# A minibinder interface with glucosamine 6-phosphate N-acetyltransferase

The target was glucosamine 6-phosphate N-acetyltransferase from Protostomia.

Target sequence: MEDDISLFDASILEEIDFSKCHGEYKPAISHKNPGSNLRLRPLSSGDFNRGFLKLLTQLTQVGEVSKKQFIERFNSMKASPGGYYILVLENTETEEVIASATLVVEFKFIHNAGARGRVEDVVVSKDYRGKQLGKLLLDCLTLLAPKVGCYKLSLECKDPLVDFYTTFGFSKEAQQNYLVQRFWD

Starting binder sequence: QNYSKEELLEIIDELEILINILEFMIEEFIYEPKVSEKEIEFVMKMFNEARKLLKEYREELEEQ

The predicted pose of the binder on its target:
Amino acid sequence: MEDDISLFDASILEEIDFSKCHGEYKPAISHKNPGSNLRLRPLSSGDFNRGFLKLLTQLTQVGEVSKKQFIERFNSMKASPGGYYILVLENTETEEVIASATLVVEFKFIHNAGARGRVEDVVVSKDYRGKQLGKLLLDCLTLLAPKVGCYKLSLECKDPLVDFYTTFGFSKEAQQNYLVQRFWD
Amino acid sequence: QNYSKEELLEIIDELEILINILEFMIEEFIYEPKVSEKEIEFVMKMFNEARKLLKEYREELEEQ
């Protein structure tokens, strides 16, 4: 009954000026027209049943996540308004989620109580790769971040891929290291 | 010596197709944990060169 609650208000996606995107699209697609039978929207509480976790397994380890765990995490994210923007692409014919990307917003007191954005968990289902969807999702997040108050947007990538991401307006910052302490295998 | 407008448009179209293919290959590296850094570097080199050429030919077309 409460299965299709949106993680965030979809109206913010209507405010994206896609003419300012960095990517070049041939054939042309956009946030409003991502391809035949595809729809870009917020993550929904019903997306557990539309294969969202199965999609994520194509990117990394997901493990066993029950419906209860999914809903609890969804509600925790939703309880932090403006903190999480998880975008999905749904195939409207099959009602399956086939791509996703996340903007995590970290609220700050610095920068005039601004926010820092991070791109996380960009994934396109194998059968949908080669249709510019990963590029589309990344462009959407780069346009969304300033609209939701982010003073900067960052991501992590393998060293050889840096130049790919510079095509989206990112730049490598000198003398900055990413250091990791892992607690799970 | 110089390419005609028709030739430039054809070259640009071919480079755009090549770049789309290279972007697909680059995206696949995200999902393949065993791909070597050398393979990624090779594809990225082709991608960077294709984009450089595309920019140059687009500029030449605008001059005509």
């Amino acid at each position: 009954m409460e299965d299709d609650i949106s993680l965030f208000d979809a109206s913010i996606l209507e405010e994206i000026d896609f003419s300012k995107c960095h990517g070049e699209y041939k054939p042309a697609i956009s946030h409003k027209n991502p391809g035949s039978n595809l729809r870009l929207r917020p993550l929904s509480s019903g997306d557990f049943n539309r294969g969202f976790l199965k999609l994520l397994t194509q990117l990394t380890q997901v493990g066993e996540v029950s419906k209860k765990q999914f809903i609890e995490r969804f509600n925790s994210m939703k309880a932090s308004p403006g903190g999480y923007y998880i975008l999905v692409l749904e195939n409207t014919e099959t009602e399956e989620v086939i791509a996703s990307a996340t903007l995590v917003v970290e609220f700050k007191f610095i920068h005039n109580a601004g926010a820092r954005g991070r791109v996380e968990d960009v994934v396109v289902s194998k059968d949908y790769r080669g249709k510019q969807l990963g590029k589309l999702l990344l462009d959407c997040l780069t346009l969304l971040a300033p609209k939701v108050g982010c003073y900067k947007l960052s991501l992590e990538c393998k060293d050889p891929l840096v130049d790919f991401y510079t095509t989206f307006g990112f730049s490598k910052e000198a003398q900055q290291n990413y250091l990791v302490q892992r607690f799970w295998d | 010596q110089n390419y005609s407008k028709e030739e430039l448009l054809e070259i640009i179209d071919e480079l755009e197709i090549l770049i789309n293919i290279l972007e697909f290959m680059i995206e696949e590296f995200i999902y393949e944990p065993k791909v070597s850094e050398k393979e990624i570097e090779f594809v990225m080199k082709m991608f960077n060169e294709a984009r450089k050429l595309l920019k140059e030919y687009r500029e030449e077309l605008e001059e005509q």

All structures and binding outcomes described here were computed predictions, not measurements.

## The target's loops around Val123 and Arg129

The first variant, F24K + E27R + E32S, was predicted to bind far worse than the starting design, which served as the running best. On the binder's first helix, Phe24 had rested against target Arg129 and Gly130, and Glu27 had grazed Gly130, Gly134 and Lys135. Binder Glu32, in a loop, had lain just within reach of target Lys158. The variant could not be placed reliably. Adding positive charge and removing acids near these basic target residues may have caused repulsion.

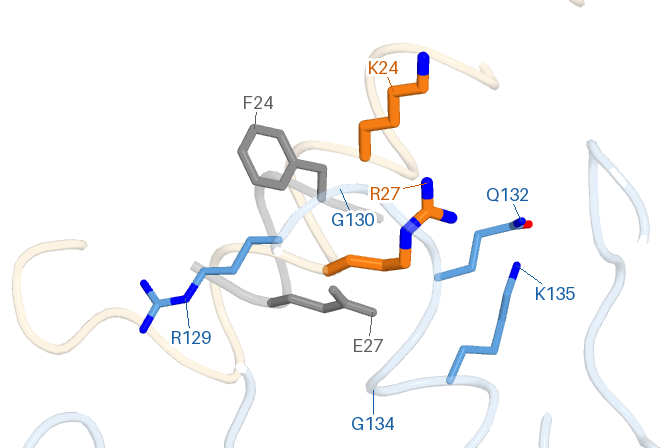
E27R and F24K near target Arg129, Gly130 and Lys135, with old side chains in gray, new ones in orange and target residues in blue. Throughout, dashed lines are the polar contacts of just the one model drawn; the discussion ignores those that don't recur across predictions.

Y31M + M44S + N48V made the binder a worse partner in the prediction. Tyr31, on the first helix, had touched target Val123 and Arg129 and hydrogen-bonded to the Val124 backbone; methionine lost that bond but lay against all three and Val122. On the second helix, Ser44 traded methionine's packing against target Leu161, Asp163 and Phe164 for a hydrogen bond to the Pro160 backbone. Val48 still touched target Asp163 but lacked asparagine's hydrogen bond. Contacts gained by binder Glu27 and Phe29 apparently did not offset these losses.

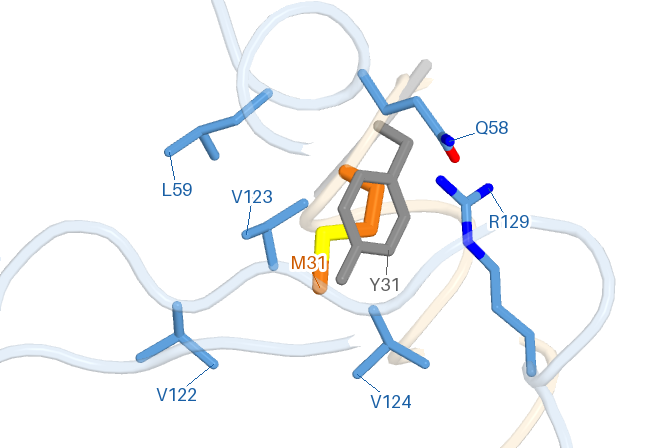
Y31M beside target Val122, Val123, Val124 and Arg129.

The predicted verdict on N20D + Y31I was far worse, with no dependable bound structure. Asn20, on the first helix, had hydrogen-bonded to the backbone of target Lys26, and aspartate cannot ordinarily act as a donor. Isoleucine, shorter than tyrosine and branched near the backbone, may have fitted poorly beside target Val123. Either swap could have been responsible.

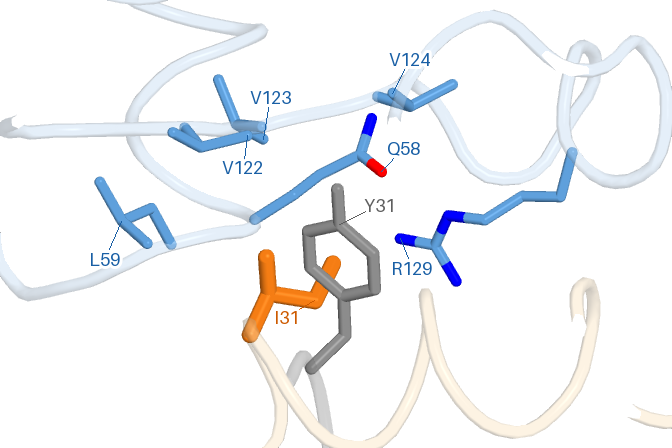
Y31I beside target Val123, Val124 and Arg129.

Modelled binding after F24D + I40Q + M44S was far worse than that of the running best, and the binder's position became uncertain. Phe24 had covered target Arg129 and Gly130, while Ile40 and Met44, on the second helix, had covered the surface from Pro160 to Phe164. All three replacements were polar, probably stripping nonpolar contact from both helices at once.

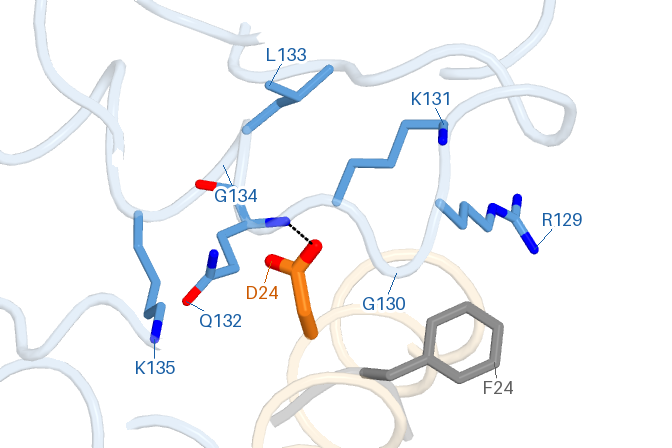
F24D beside target Arg129, Gly130 and the residues through Lys135.

## The target's Pro160 helix and the interface margins

Variant F24L + F29Y + I40M had a predicted affinity similar to the running best and was not carried forward. Leu24 kept contact with target Arg129 but not Gly130, and Met40 occupied isoleucine's place against Pro160 and Leu161. On the first helix, Phe29 had only brushed target Lys158 and Leu161; Tyr29 settled against both and Pro160, with its backbone hydrogen-bonded to Lys158. Elsewhere, binder Glu16 lost its salt bridge to target Lys26, and binder Glu37 came near the like-charged target Asp159. Gains and losses seemingly balanced.

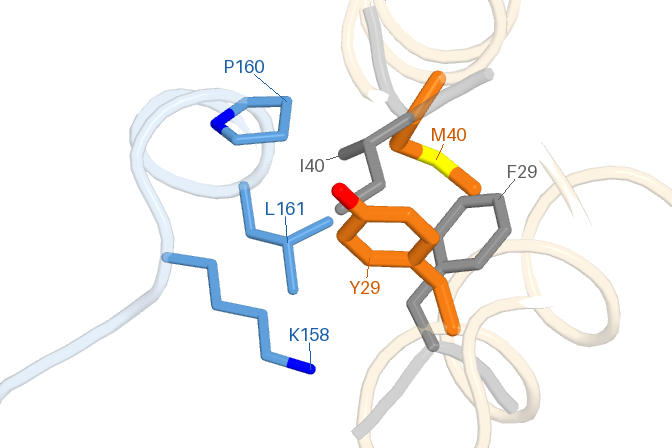
F29Y and I40M beside target Lys158, Pro160 and Leu161.

With E23R + F47V, computed binding deteriorated sharply and no trustworthy complex emerged. Glu23, on the first helix, had formed a salt bridge with target Lys135, which arginine would be expected to repel. Phe47, on the second, had leaned on target Phe164 and Thr167, a surface that valine was probably too small to reach.

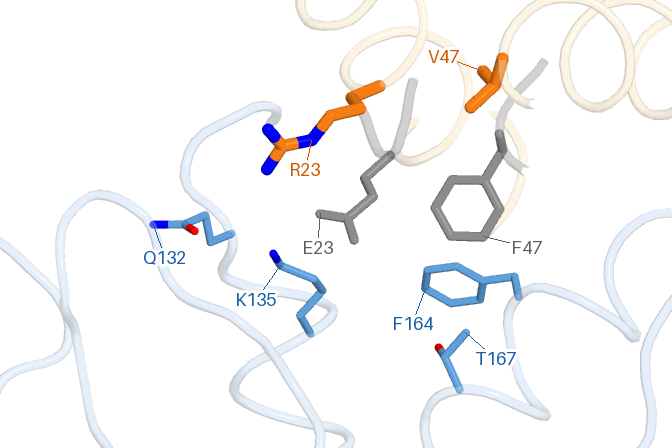
E23R and F47V near target Lys135, Phe164 and Thr167.

E32Y + E41D weakened predicted binding. The binder's loop residue 32 exchanged a glancing contact with target Lys158 for equally faint ones with Lys126 and Arg129. On the second helix, Glu41 had rested on target Pro160, which the shorter aspartate scarcely reached. That shortfall, or the loss of an acid near Lys158, may explain the decline.

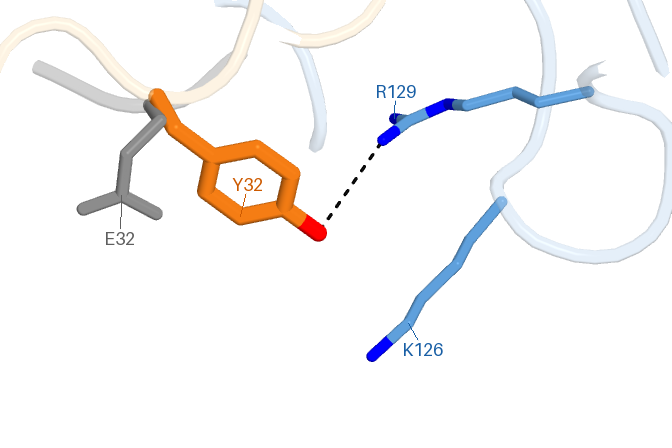
E32Y near target Lys126 and Arg129.

In a word, the prediction for E16Y + Y31F + I40F was neutral, and the running best stood. Tyr16, on the first helix, gave up the salt bridge to target Lys26 but stayed against it and hydrogen-bonded to target Glu24. Phe31 lost the bond to the target's Val124 backbone while adding Leu59 and Val122 to its contacts with Val123 and Arg129. Phe40 retained target Pro160 and Leu161. The hydroxyl of Tyr31 thus appeared dispensable in this combination.

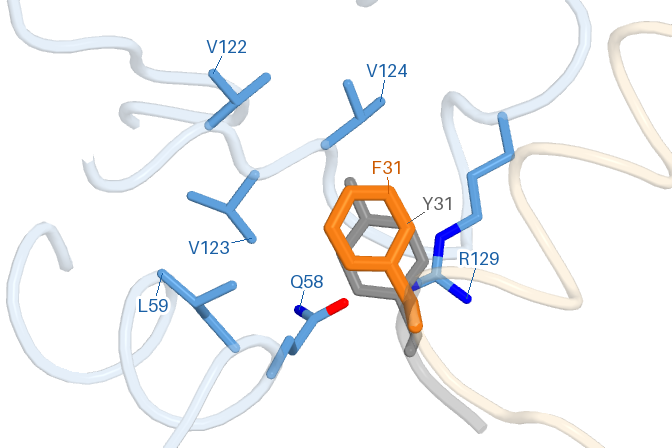
Y31F beside target Leu59, Val122, Val123 and Arg129.

After Y31K + E37D, expected binding fell far below that of the running best, and the binder found no reliable placement. Lysine would have brought a positive charge to the target's valines and Arg129, a plausible mismatch. Shortening Glu37, on the second helix, may also have reduced its contact with target Pro160.

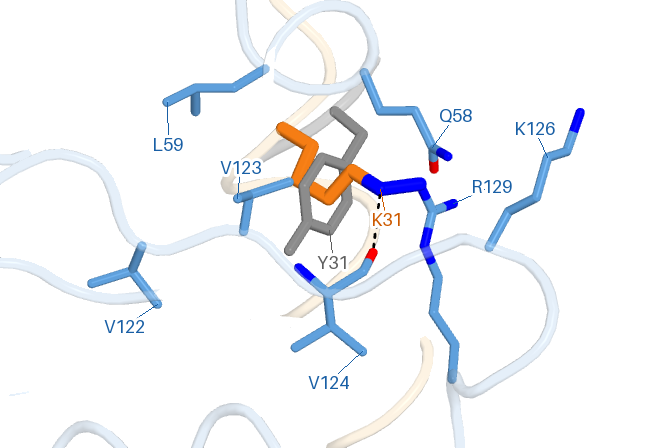
Y31K near target Val123, Val124, Lys126 and Arg129.

Variant E28Q + E41Y showed about the same computed affinity as the running best and was not retained. On the first helix, Gln28 replaced glutamate's salt bridge to target Arg129 with a hydrogen bond. Tyr41 lay against target Pro160, as Glu41 had. Both contacts survived in altered form, consistent with the level outcome.

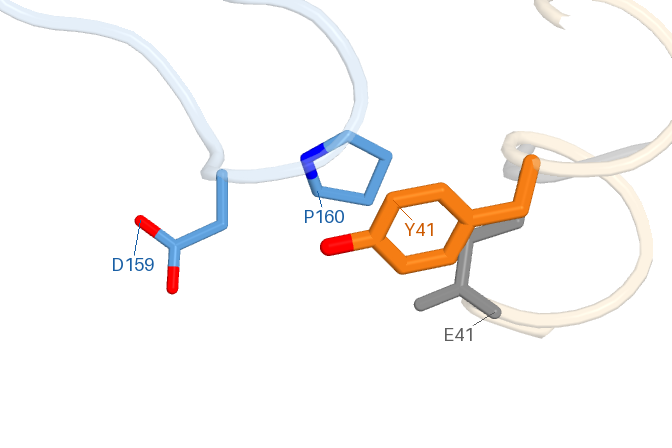
E41Y beside target Asp159 and Pro160.

Under R51T + R58G, predicted binding deteriorated greatly, leaving the binding mode unresolved. Late in the second helix, Arg51 had touched target Thr167 and Arg58 had formed a salt bridge with target Glu24. The short replacements probably reached neither partner, and glycine may also have loosened the helix.

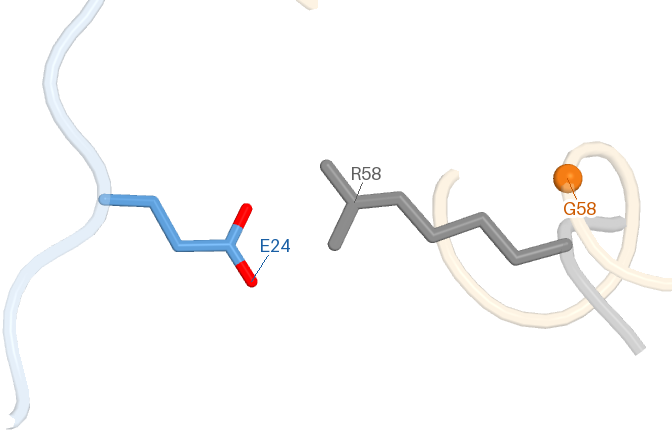
R58G near target Glu24.

E28I + Y31R + E37S made the binder far worse in the model, with no credible docked arrangement. The swaps removed the acid paired with target Arg129, introduced a positive charge beside that same arginine, and shortened a side chain that had touched target Pro160. As with Lys31, repulsion was plausible but could not be separated from the accompanying changes.

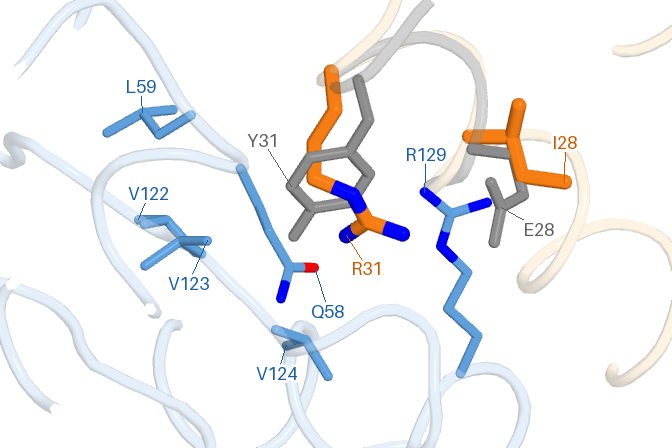
Y31R and E28I near target Val123, Val124 and Arg129.

The prediction for E32L + F47I came out far worse. Neither new residue held a persistent contact with the target. Glu32 had only skimmed target Lys158, so losing the Phe47 ring against target Phe164 and Thr167 was the more visible cost. Together with the Val47 variant, this suggested that hydrophobicity without sufficient reach was inadequate there.

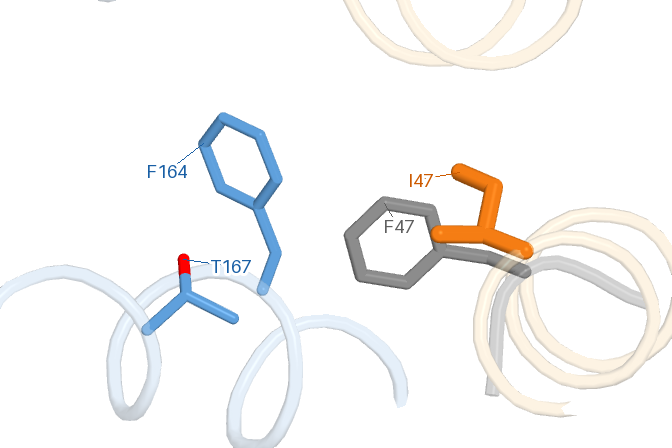
F47I near target Phe164 and Thr167.

Computed binding after E32A + I40Q was also far worse than that of the running best. Ala32 made no lasting contact, and Gln40 kept target Pro160 but lost Leu161. Because methionine and phenylalanine had preserved both contacts, a polar amide seemed ill suited to this nonpolar spot. However, every variant lacking an acid at binder position 32 had also declined.

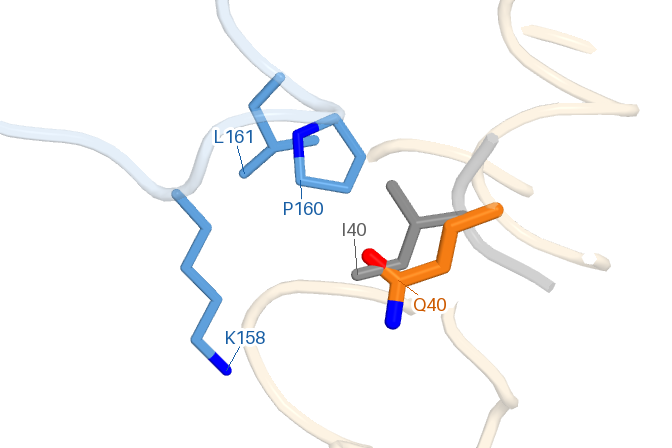
I40Q beside target Lys158, Pro160 and Leu161.

## The target's lysines and their surroundings

Variant N20L + Y31M had a higher predicted affinity and became the running best. Leu20 exchanged asparagine's hydrogen bond for packing against target Lys26 and Gln132, whose side chains offer nonpolar stems. Met31 lay against target Val123, Val124 and Arg129. Elsewhere, binder Asp13 gained a salt bridge to target Lys26, Glu27 hydrogen-bonded to the target's Gly134 backbone, and Ile30 reached target Leu161, although Glu16 no longer lay flush against Lys26. Neither swap could be credited alone, but the result suggested that the earlier Met31 variant had suffered from its changes at positions 44 and 48.

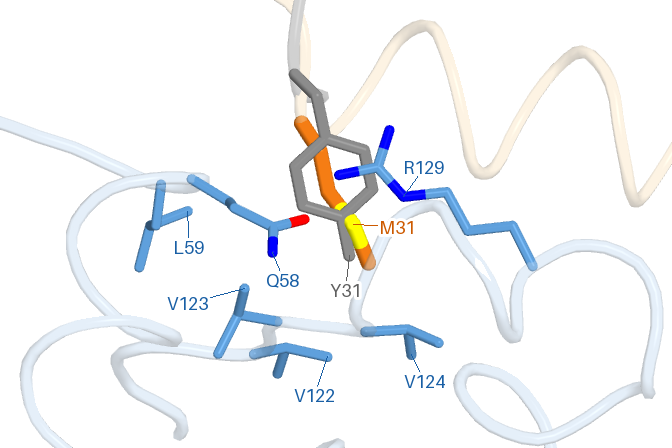
Y31M against target Val123, Val124 and Arg129.

With I17D + E32D + E37Y added, modelled binding improved over the running best, and these swaps were carried forward too. Ile17, on the first helix, had made no sustained contact, whereas Asp17 formed a salt bridge with target Lys26. Binder Asp13 also gained a backbone hydrogen bond to that lysine. Asp32 preserved the negative charge and faint contact near target Lys158, while Tyr37 extended glutamate's contact with target Pro160 to include Lys158. Both the new charge pair and the broader ring contact could have contributed.

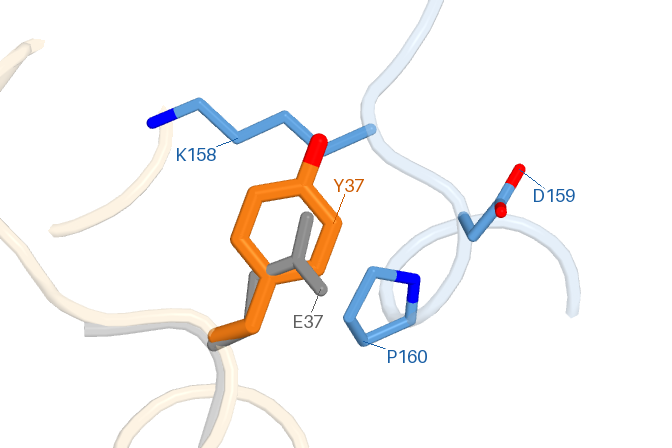
E37Y beside target Lys158, Asp159 and Pro160.

D17E + E23K left the binder with far worse predicted binding than the running best, and it could no longer be positioned with confidence. Glu17 retained the charge that had paired with target Lys26, though on a longer side chain. Lys23 reversed the charge facing target Lys135. That reversal was the likelier cause, echoing the Arg23 variant, although neither had been tested alone.

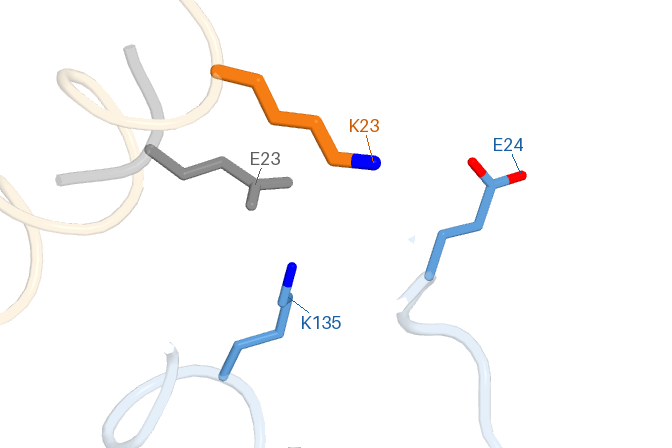
E23K near target Glu24 and Lys135.

## The complete interface

The best design carried I17D + N20L + Y31M + E32D + E37Y. It was predicted to bind far better than the starting design, with a confidently modelled interface.

Final binder sequence: QNYSKEELLEIIDELEDLILILEFMIEEFIMDPKVSYKEIEFVMKMFNEARKLLKEYREELEEQ

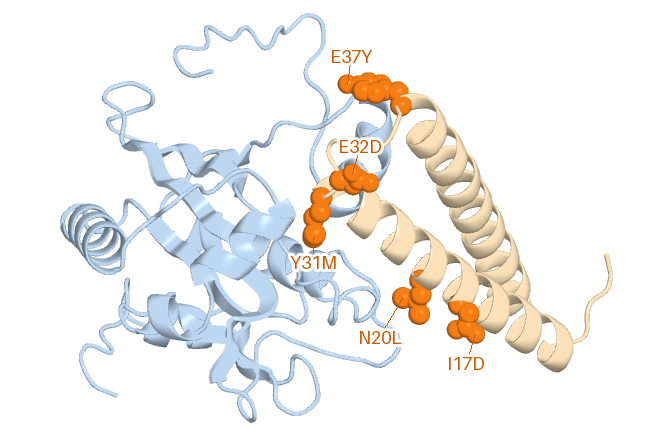
The final complex, with the target in pale blue, the binder in pale orange and side chains that differ from the start as orange spheres.

The predictions favored acidic binder residues facing the target's basic ones: Asp13, Glu16 and Asp17 around Lys26, Glu23 at Lys135, and Glu28 at Arg129, where glutamine also appeared tolerable. Binder Glu27 hydrogen-bonded to the backbone of target Gly130 and Gly134, and an acid at position 32 accompanied every variant that held level or improved. Between these, the predictions favored substantial nonpolar side chains: leucine at 20, phenylalanine or leucine at 24, and methionine or an aromatic ring at 31, against target Val123 and Arg129.

Along the target's Pro160 helix, the favored binder offered Ile26, Ile30, Tyr37, a large hydrophobic residue at 40, Met44 and Phe47. Binder Asn48, Arg51 and Arg58 completed the interface at target Asp163, Thr167 and Glu24, respectively.

Because swaps were always combined, the cautions remained inferences. The predictions argued against positive charge at binder positions 23, 24, 27 and 31, aspartate at 24, isoleucine at 31, polar replacements at 40 and 44, and smaller side chains at 47, 51 and 58.